Fitting a nanobody to a charged, partly greasy face of a GIY-YIG nuclease family protein

The site poses a mixed chemical problem. Acidic and basic side chains lie close together around an exposed strand with greasy and aromatic residues, next to helices that carry charges of their own. A binder has to bury the greasy surface while placing its charges opposite their opposites, because a charge that is buried unpaired, or set against its like, costs energy.

The target is a bacterial GIY-YIG nuclease family protein, and the chain used here may be only one domain of it. The binder is a nanobody, whose loops CDR1, CDR2 and CDR3 do most of the touching. All structures and outcomes here were computed, not measured: the effect of each swap was read from how favorably a structure prediction model rated the interface. Residues are numbered sequentially along each chain, not by an antibody scheme.

Target sequence: MFYVYVIYSKKFDKIYIGQTMDLEIRLEEHNDGLSNYTKKFIPWELVYSEKADTRSDALRREKQLKSSRGRSFIWNDIIGKDKY

Starting binder sequence: QVQLVESGGGLVQAGGSLRLSCAASGSISDKGEFGWYRQAPGKERELVAAIFSGYYSNYADSVKGRFTISRDNAKNTVYLQMNSLKPEDTAVYYCNFDTWINRGGKVRITEYWGKGTPVTVSS

Modelled complex:
Amino acid sequence: MFYVYVIYSKKFDKIYIGQTMDLEIRLEEHNDGLSNYTKKFIPWELVYSEKADTRSDALRREKQLKSSRGRSFIWNDIIGKDKY
Amino acid sequence: QVQLVESGGGLVQAGGSLRLSCAASGSISDKGEFGWYRQAPGKERELVAAIFSGYYSNYADSVKGRFTISRDNAKNTVYLQMNSLKPEDTAVYYCNFDTWINRGGKVRITEYWGKGTPVTVSS
Repeated sequence: MFYVYVIYSKKFDKIYIGQTMDLEIRLEEHNDGLSNYTKKFIPWELVYSEKADTRSDALRREKQLKSSRGRSFIWNDIIGKDKY
Repeated sequence: QVQLVESGGGLVQAGGSLRLSCAASGSISDKGEFGWYRQAPGKERELVAAIFSGYYSNYADSVKGRFTISRDNAKNTVYLQMNSLKPEDTAVYYCNFDTWINRGGKVRITEYWGKGTPVTVSS
């Protein structure tokens, strides 16, 4: 089982979009500073998750969320800020 | 403490329609995703459709244009409208709710599943 996820740093007003097989481990890694980009904006919280059956489906969905349309959904509907 | 109860399954001829319902009760968080999954005999369970808080729907390629997921927030009920049914859609259909709690820089995922409702599509 794969997860496509969005994490939000309220302190820095930043999002990060990724995919993983284990959300609990992956969020802990981000908040432990084990990823170069996300360590700059600790702390992070999970704000969106969807399941995907295959890695290929997860990568396709991640790419869709990273598009202009996907980021607009995240900021306007999930976070609740009109950025896009 | 979420319970999910599916209904609306049954026998239908190819080309027909069915509407599945999933009644959710208990402490339903607004942070979560409802989904419909299906499992045919001898196959792995697969995602059919998912909906996040009524904002965003995702569908398996095999059902796009034929199936529609929707949610009635007042009734805490999620629907799967299945049109143009094919024999390949024959399966047990399961309702799912995935939610999470953020605490101390960690997250805990909780999954809830219904017992399933069988759907048979005859030629």

In the starting model, the binder's W100, in CDR3, lay along the target strand L46 to S49 and hydrogen-bonded to the backbone of L46. Nearby in CDR3, D98 paired with the target's K51, K106 paired with E28, and V107 and I109 covered the helix around L23, E24 and L27. From CDR2, F52 sat on Y48 and I78, Y55 on F73 and D77, and Y56 on R61 and F73. This design was the first incumbent.

The first design joined two CDR3 swaps, N96D+G105M. Its predicted affinity decreased sharply relative to the incumbent, which stayed in place. N96 had hydrogen-bonded to the target's K51, whereas D96 formed a salt bridge with K11. The backbone of G105 had hydrogen-bonded to N31, and M105 instead rested on L23 and E24. The whole pose shifted, perhaps because the new negative charge was drawn to a different lysine.

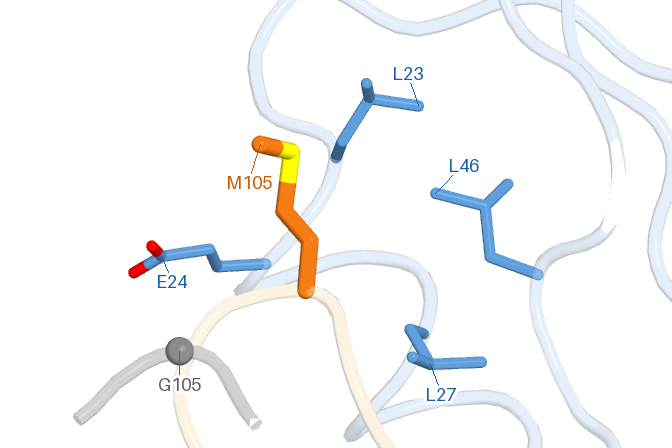
Close-up of G105M, with the old binder laid onto the new pose: old side chain gray, new one orange, and target residues L23, E24, L27 and L46 blue. Only one of the repeated predictions is pictured each time, with dashes for its possible hydrogen bonds; only those that persist from model to model count as bonds in the text.

Next came N58D+V107P, one swap in CDR2 and one in CDR3. The predicted binding verdict was much worsened, and the incumbent stayed. N58 had made only marginal contact with the target's E50 and R61, while V107 had covered E24, L27 and L46. The model could not settle on a placement for the new design, so its contacts say little. Proline stiffens a backbone, which may have disturbed the loop.

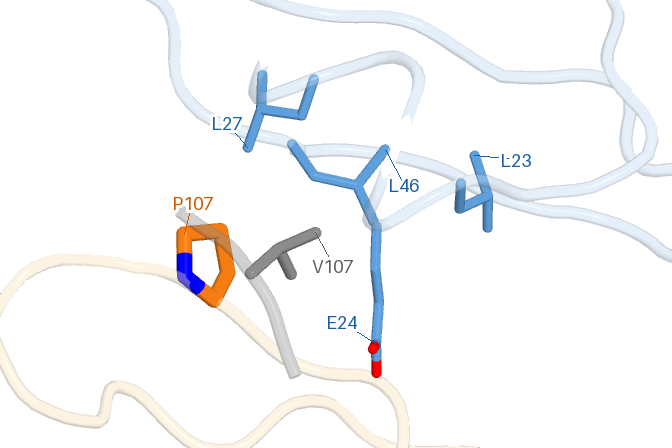
Close-up of V107P, with the variant laid onto the earlier design's pose, showing target residues L23, E24, L27 and L46.

The design after that changed CDR2 twice, F52L+Y56G. Its modelled interface was likely worse than the incumbent's, so it was not carried forward. L52 left the target's Y48 and I78 for I42, and the pose moved. Y56 had hydrogen-bonded to R61 and covered R61 and F73, but G56 held no lasting contact. Glycine has no side chain to replace a ring and a hydroxyl, a likely part of the loss.

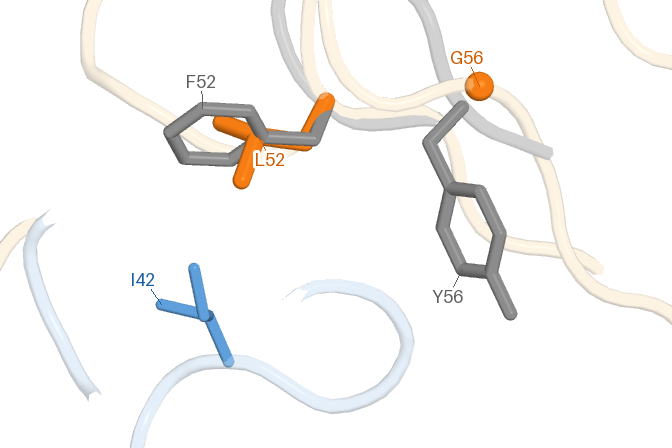
Close-up of F52L and Y56G, with the old binder laid onto the new pose, showing target residue I42.

Y55I+R108E paired a CDR2 swap with a CDR3 swap. The model suggested that it strongly hinders recognition of the target, and the incumbent was kept. Y55 had rested on the target's F73 and D77, and I55 kept no stable contact in a shifted pose. R108 had only grazed E24, and E108 did not hold even that. Isoleucine lacks tyrosine's aromatic ring, which may have mattered beside F73.

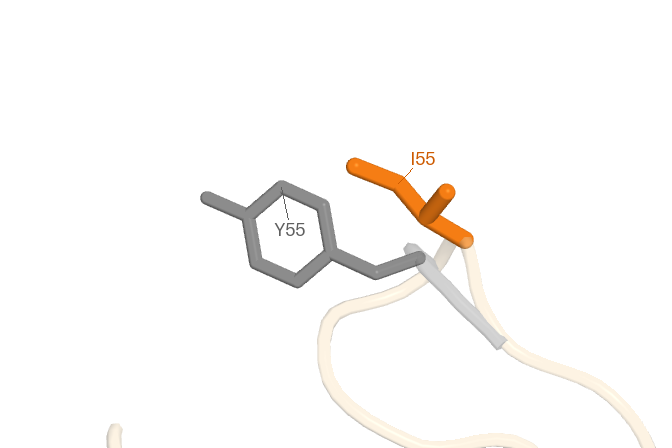
Close-up of Y55I, with the old binder laid onto the new pose and no target residue close enough to be drawn.

K106M+E111A altered two CDR3 positions. The expected effect on affinity was detrimental, and the incumbent stayed. K106 had formed a salt bridge with the target's E28, while M106 only brushed L27 and E28. A111 lost a slight contact that E111 had made with Y3. The plainest inference is that uncharged methionine left E28 without its partner, though the swaps were not separated.

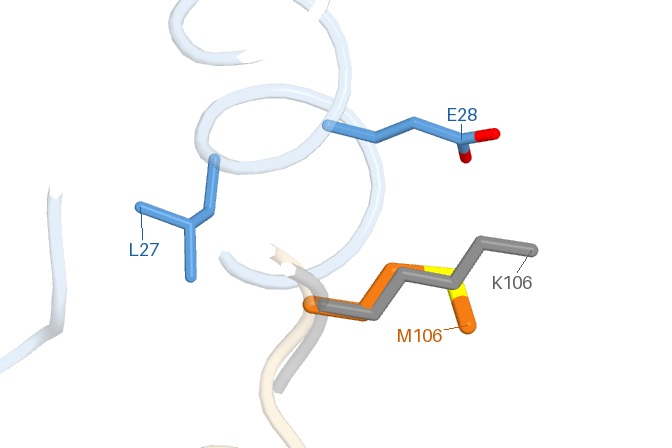
Close-up of K106M, showing target residues L27 and E28.

Y55W+G105A touched CDR2 and CDR3. Its predicted affinity was about matched to the incumbent's, so the incumbent was retained. W55 kept contact with the target's F73 and reached R69 and G70, in place of D77. A105 kept the backbone hydrogen bond to N31 and added a little contact with the same residue. An aromatic side chain at 55 and a small one at 105 may simply have preserved what was there.

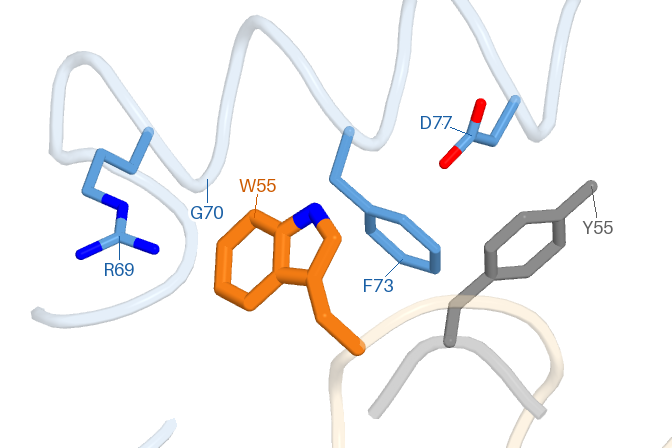
Close-up of Y55W, with the old binder laid onto the new pose, showing target residues R69, G70, F73 and D77.

Y56P+R108L again combined CDR2 with CDR3. The predicted binding verdict was much worsened, and the incumbent stayed. Y56 had held the target's R61 and F73, and R108 had lightly touched E24. No trustworthy arrangement emerged for the new side chains. Proline offers neither the ring nor the hydroxyl of tyrosine, which could account for some of the damage.

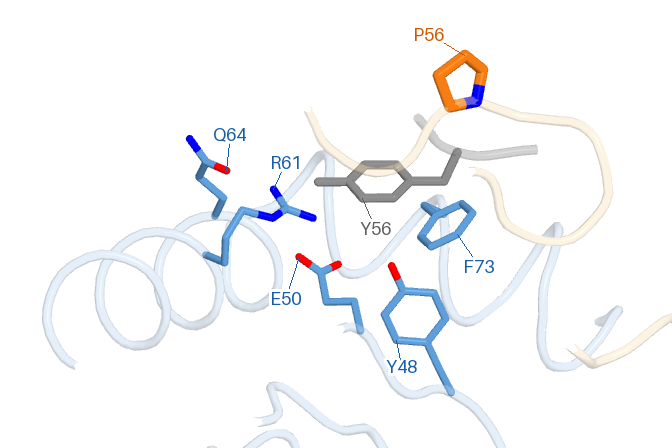
Close-up of Y56P, with the variant laid onto the earlier design's pose, showing target residues Y48, E50, R61, Q64 and F73.

G105R+K106R placed two arginines side by side in CDR3. The modelled interface was likely better than the incumbent's, and this design became the new incumbent. R105 kept the backbone hydrogen bond to the target's N31, and its side chain now covered N31 and P43. R106 kept the salt bridge to E28 that K106 had made. The extra reach of R105 is a reasonable explanation, but the swaps came together and share the credit.

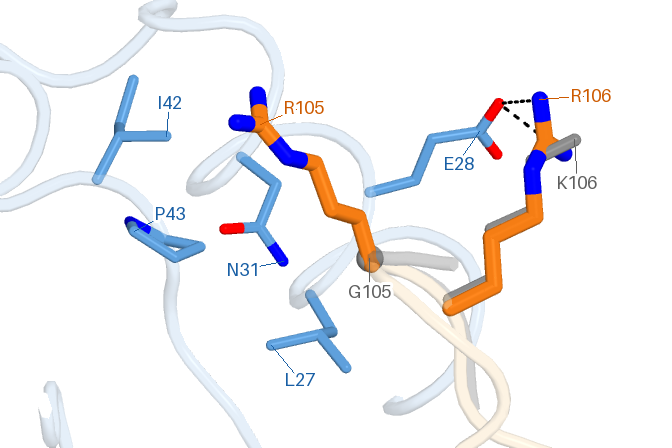
Close-up of G105R and K106R, showing target residues L27, E28, N31, I42 and P43.

On that background, R108Y+I109F changed two neighbors in CDR3. The model suggested that the pair strongly hinders recognition of the target, and the incumbent stayed. I109 had covered the target's L23 and E24, with a backbone hydrogen bond to E24. F109 went to P43 and E45 instead, Y108 found no stable partner, and the pose changed. The bulkier phenylalanine may not have fitted where isoleucine had been.

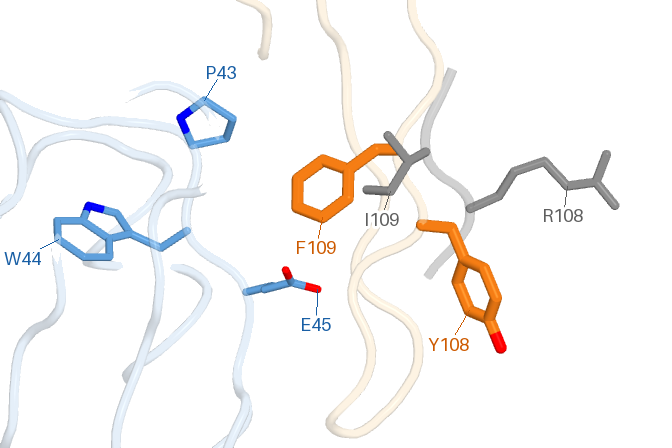
Close-up of I109F and R108Y, with the old binder laid onto the new pose, showing target residues P43, W44 and E45.

E33K+Y56A joined CDR1 and CDR2. The expected effect on affinity was detrimental, and the incumbent was kept. K33 still lay against the target's E50 but lost E33's hydrogen bond to the backbone of K51. A56 gave up the contacts Y56 had made with E50 and R61. Elsewhere, the binder's E111 gained a salt bridge with K51, while N96 lost its hydrogen bond there. Alanine is too small to do tyrosine's work, which probably contributed.

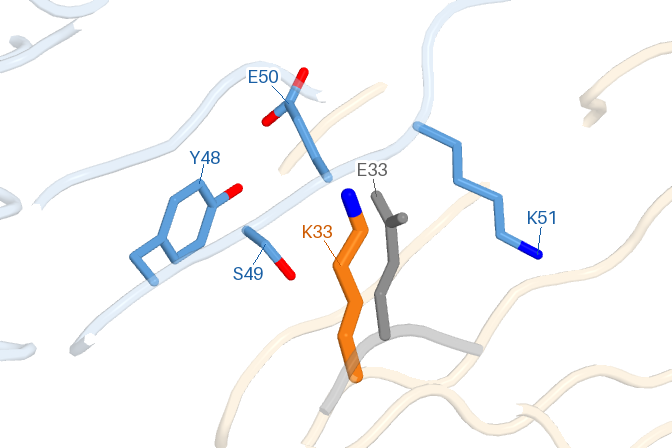
Close-up of E33K, showing target residues Y48, S49, E50 and K51.

D98G+R106K+E111M made three swaps in CDR3. Predicted affinity decreased sharply relative to the incumbent, which stayed. D98 had paired with the target's K51, R106 with E28, and E111 had hydrogen-bonded to Y3. The model gave no dependable placement for the replacements. Since lysine had already served at 106 in the starting design, the other two swaps are the likelier culprits.

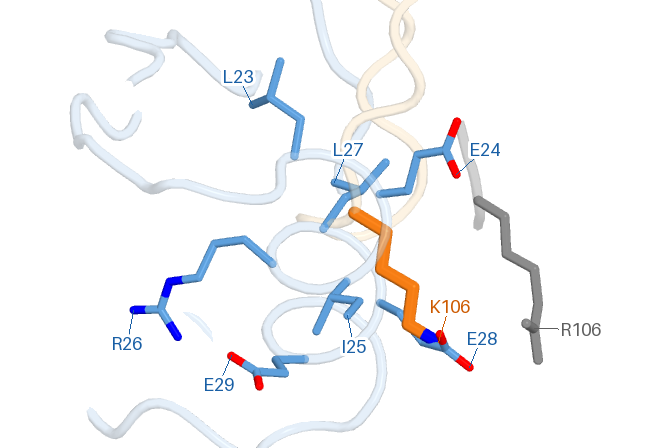
Close-up of R106K, with the variant laid onto the earlier design's pose, showing target residues L23, E24, I25, R26, L27, E28 and E29.

D98F+N102H+R105G also changed CDR3 in three places. The predicted binding verdict was improved, and this design became the new incumbent. F98 gave up the salt bridge to the target's K51 but covered Y3, L23, S49 and K51. H102 kept N102's place at E45 and its hydrogen bond to the backbone of L46. G105 kept the backbone bond to N31 but lost the arginine's cover of N31 and P43. An aromatic ring buried against Y3 and L23 may have repaid the lost charge pair.

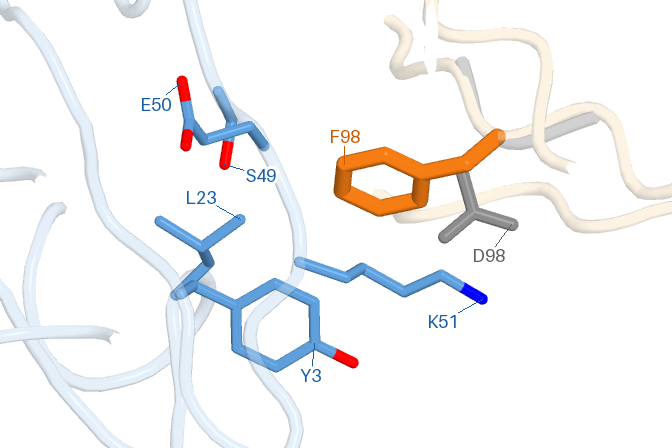
Close-up of D98F, showing target residues Y3, L23, S49, E50 and K51.

F98W+W100N moved the tryptophan along CDR3 and left asparagine behind. The modelled interface was likely far worse than the incumbent's, which stayed. W100 had covered the target strand from L46 to S49, and F98 had covered Y3, L23, S49 and K51. Neither replacement was placed reliably. Asparagine is small and polar, a poor substitute for tryptophan on a greasy strand, so this result says little about W98 itself.

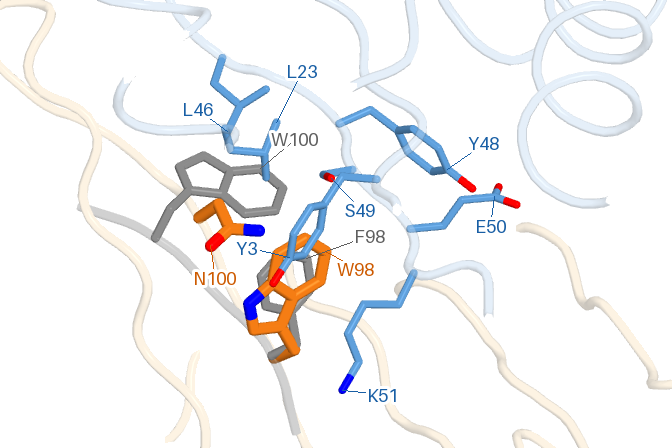
Close-up of F98W and W100N, with the variant laid onto the earlier design's pose, showing target residues Y3, L23, L46, Y48, S49, E50 and K51.

F52M+R108N took one position from CDR2 and one from CDR3. The model suggested that the pair strongly hinders recognition of the target, and the incumbent was kept. F52 had covered the target's Y48 and I78, and R108 had only skimmed E24. The new design had no reliable pose to read. Methionine is greasy but not aromatic, which may make it a weaker partner for Y48.

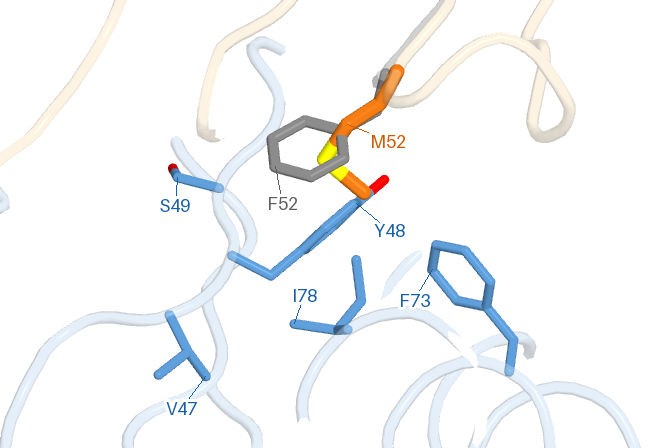
Close-up of F52M, with the variant laid onto the earlier design's pose, showing target residues V47, Y48, S49, F73 and I78.

H102N+G105R returned two CDR3 positions to residues used earlier. The expected effect on affinity was beneficial, and this design became the new incumbent. N102 made the same contacts with the target's E45 and L46 as H102 had, while R105 again covered N31 and P43, so the arginine's added contact is the likelier source of the gain. This design differs from the earlier double-arginine incumbent only by D98F, and it came out ahead by way of two successive improvements. That isolates D98F as a predicted gain.

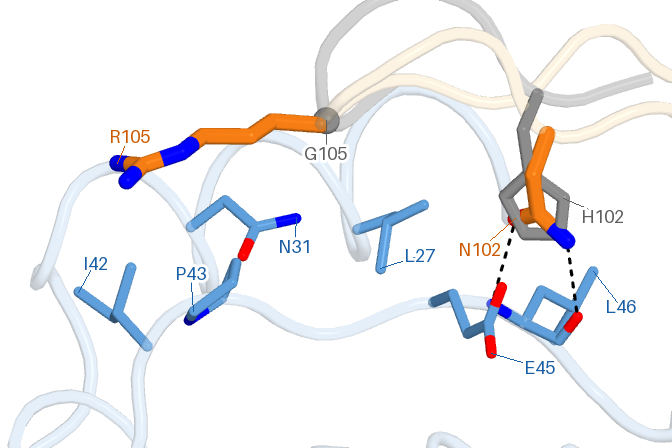
Close-up of H102N and G105R, showing target residues L27, N31, I42, P43, E45 and L46.

F52S+W100I thinned out CDR2 and CDR3 together. Predicted affinity decreased sharply relative to the incumbent, which stayed. S52 gained a hydrogen bond to the target's Y48 but lost I78. I100 kept only L46 of the strand that W100 had covered. The binder's E33 and Y37 also lost their packing against E50 and K51. Isoleucine covers less surface than tryptophan, a likely factor.

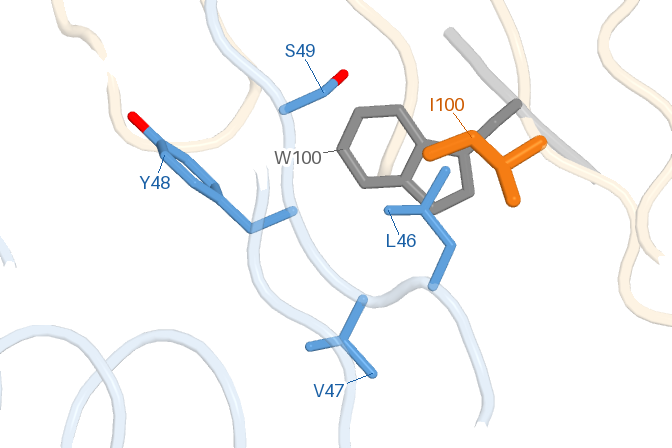
Close-up of W100I, showing target residues L46, V47, Y48 and S49.

E33I+F98E+W100I spanned CDR1 and CDR3. The predicted binding verdict was much worsened, and the incumbent stayed. E33 had held the target's E50 and the backbone of K51, F98 had covered Y3, S49 and K51, and W100 had covered the strand. No placement was dependable, so the contacts cannot apportion the blame. Losing both aromatic side chains from CDR3 at once is a plausible cause.

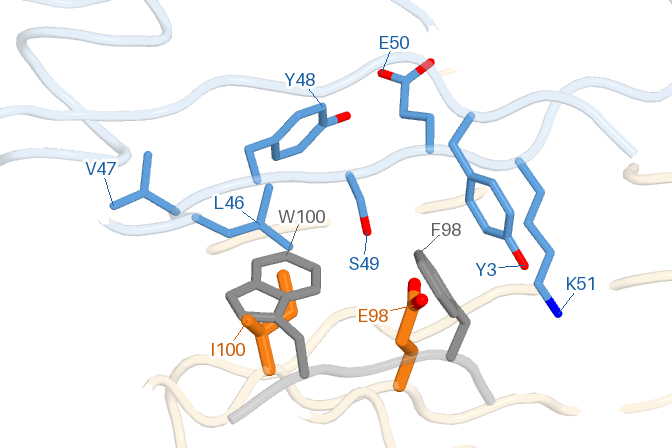
Close-up of W100I and F98E, showing target residues Y3, L46, V47, Y48, S49, E50 and K51.

The best design overall was therefore the one reached with H102N+G105R. It was predicted to be far better than the start, from which it differs by D98F, G105R and K106R.

Final binder sequence: QVQLVESGGGLVQAGGSLRLSCAASGSISDKGEFGWYRQAPGKERELVAAIFSGYYSNYADSVKGRFTISRDNAKNTVYLQMNSLKPEDTAVYYCNFFTWINRGRRVRITEYWGKGTPVTVSS

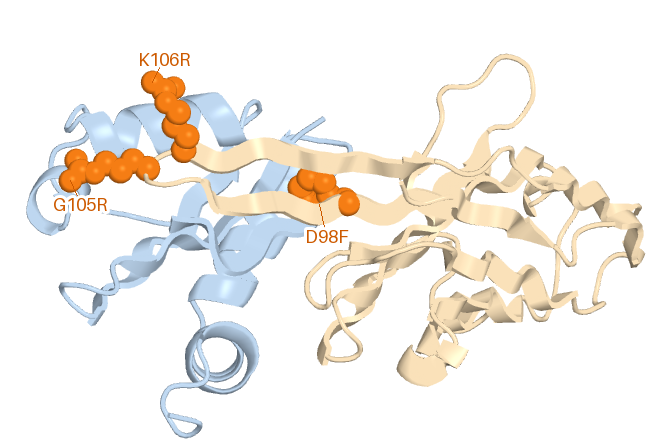
The whole final complex, with the target in pale blue, the binder in pale orange, and the side chains that differ from the start as orange spheres.

What does this target want from a binder? The predictions favor a large aromatic residue at the center: W100 along the strand L46 to S49. Asparagine and isoleucine there both went with large losses, though always alongside other swaps. Beside it, F98 against Y3, S49 and K51 is the best-supported change. Glycine, tryptophan and glutamate at 98 fared badly only in company, so none is ruled out alone.

CDR2 appears to need aromatic residues too. F52 suits Y48 and I78, and leucine, methionine and serine all accompanied losses. Y56 suits R61 and F73, and glycine, proline and alanine did no better. At 55, tryptophan was tolerated next to F73, while isoleucine appeared in a much weaker design.

Around the helix, the predictions favor a positive charge at 106 facing E28, with arginine or lysine both able to pair. They also favor R105 over N31 and P43, although its gains always came with another swap. V107 and I109 are best left as compact, greasy residues over L23, E24 and L27, and proline at 107 is a risk. N102 and E33 are worth keeping for their hydrogen bonds to the target's backbone, and N96 for its bond to K51. Every replacement of R108 went with a large loss, but its contact with E24 was slight and it never changed alone, so keeping it is caution, not a proven rule.

Whether any of these designs binds in reality remains unknown.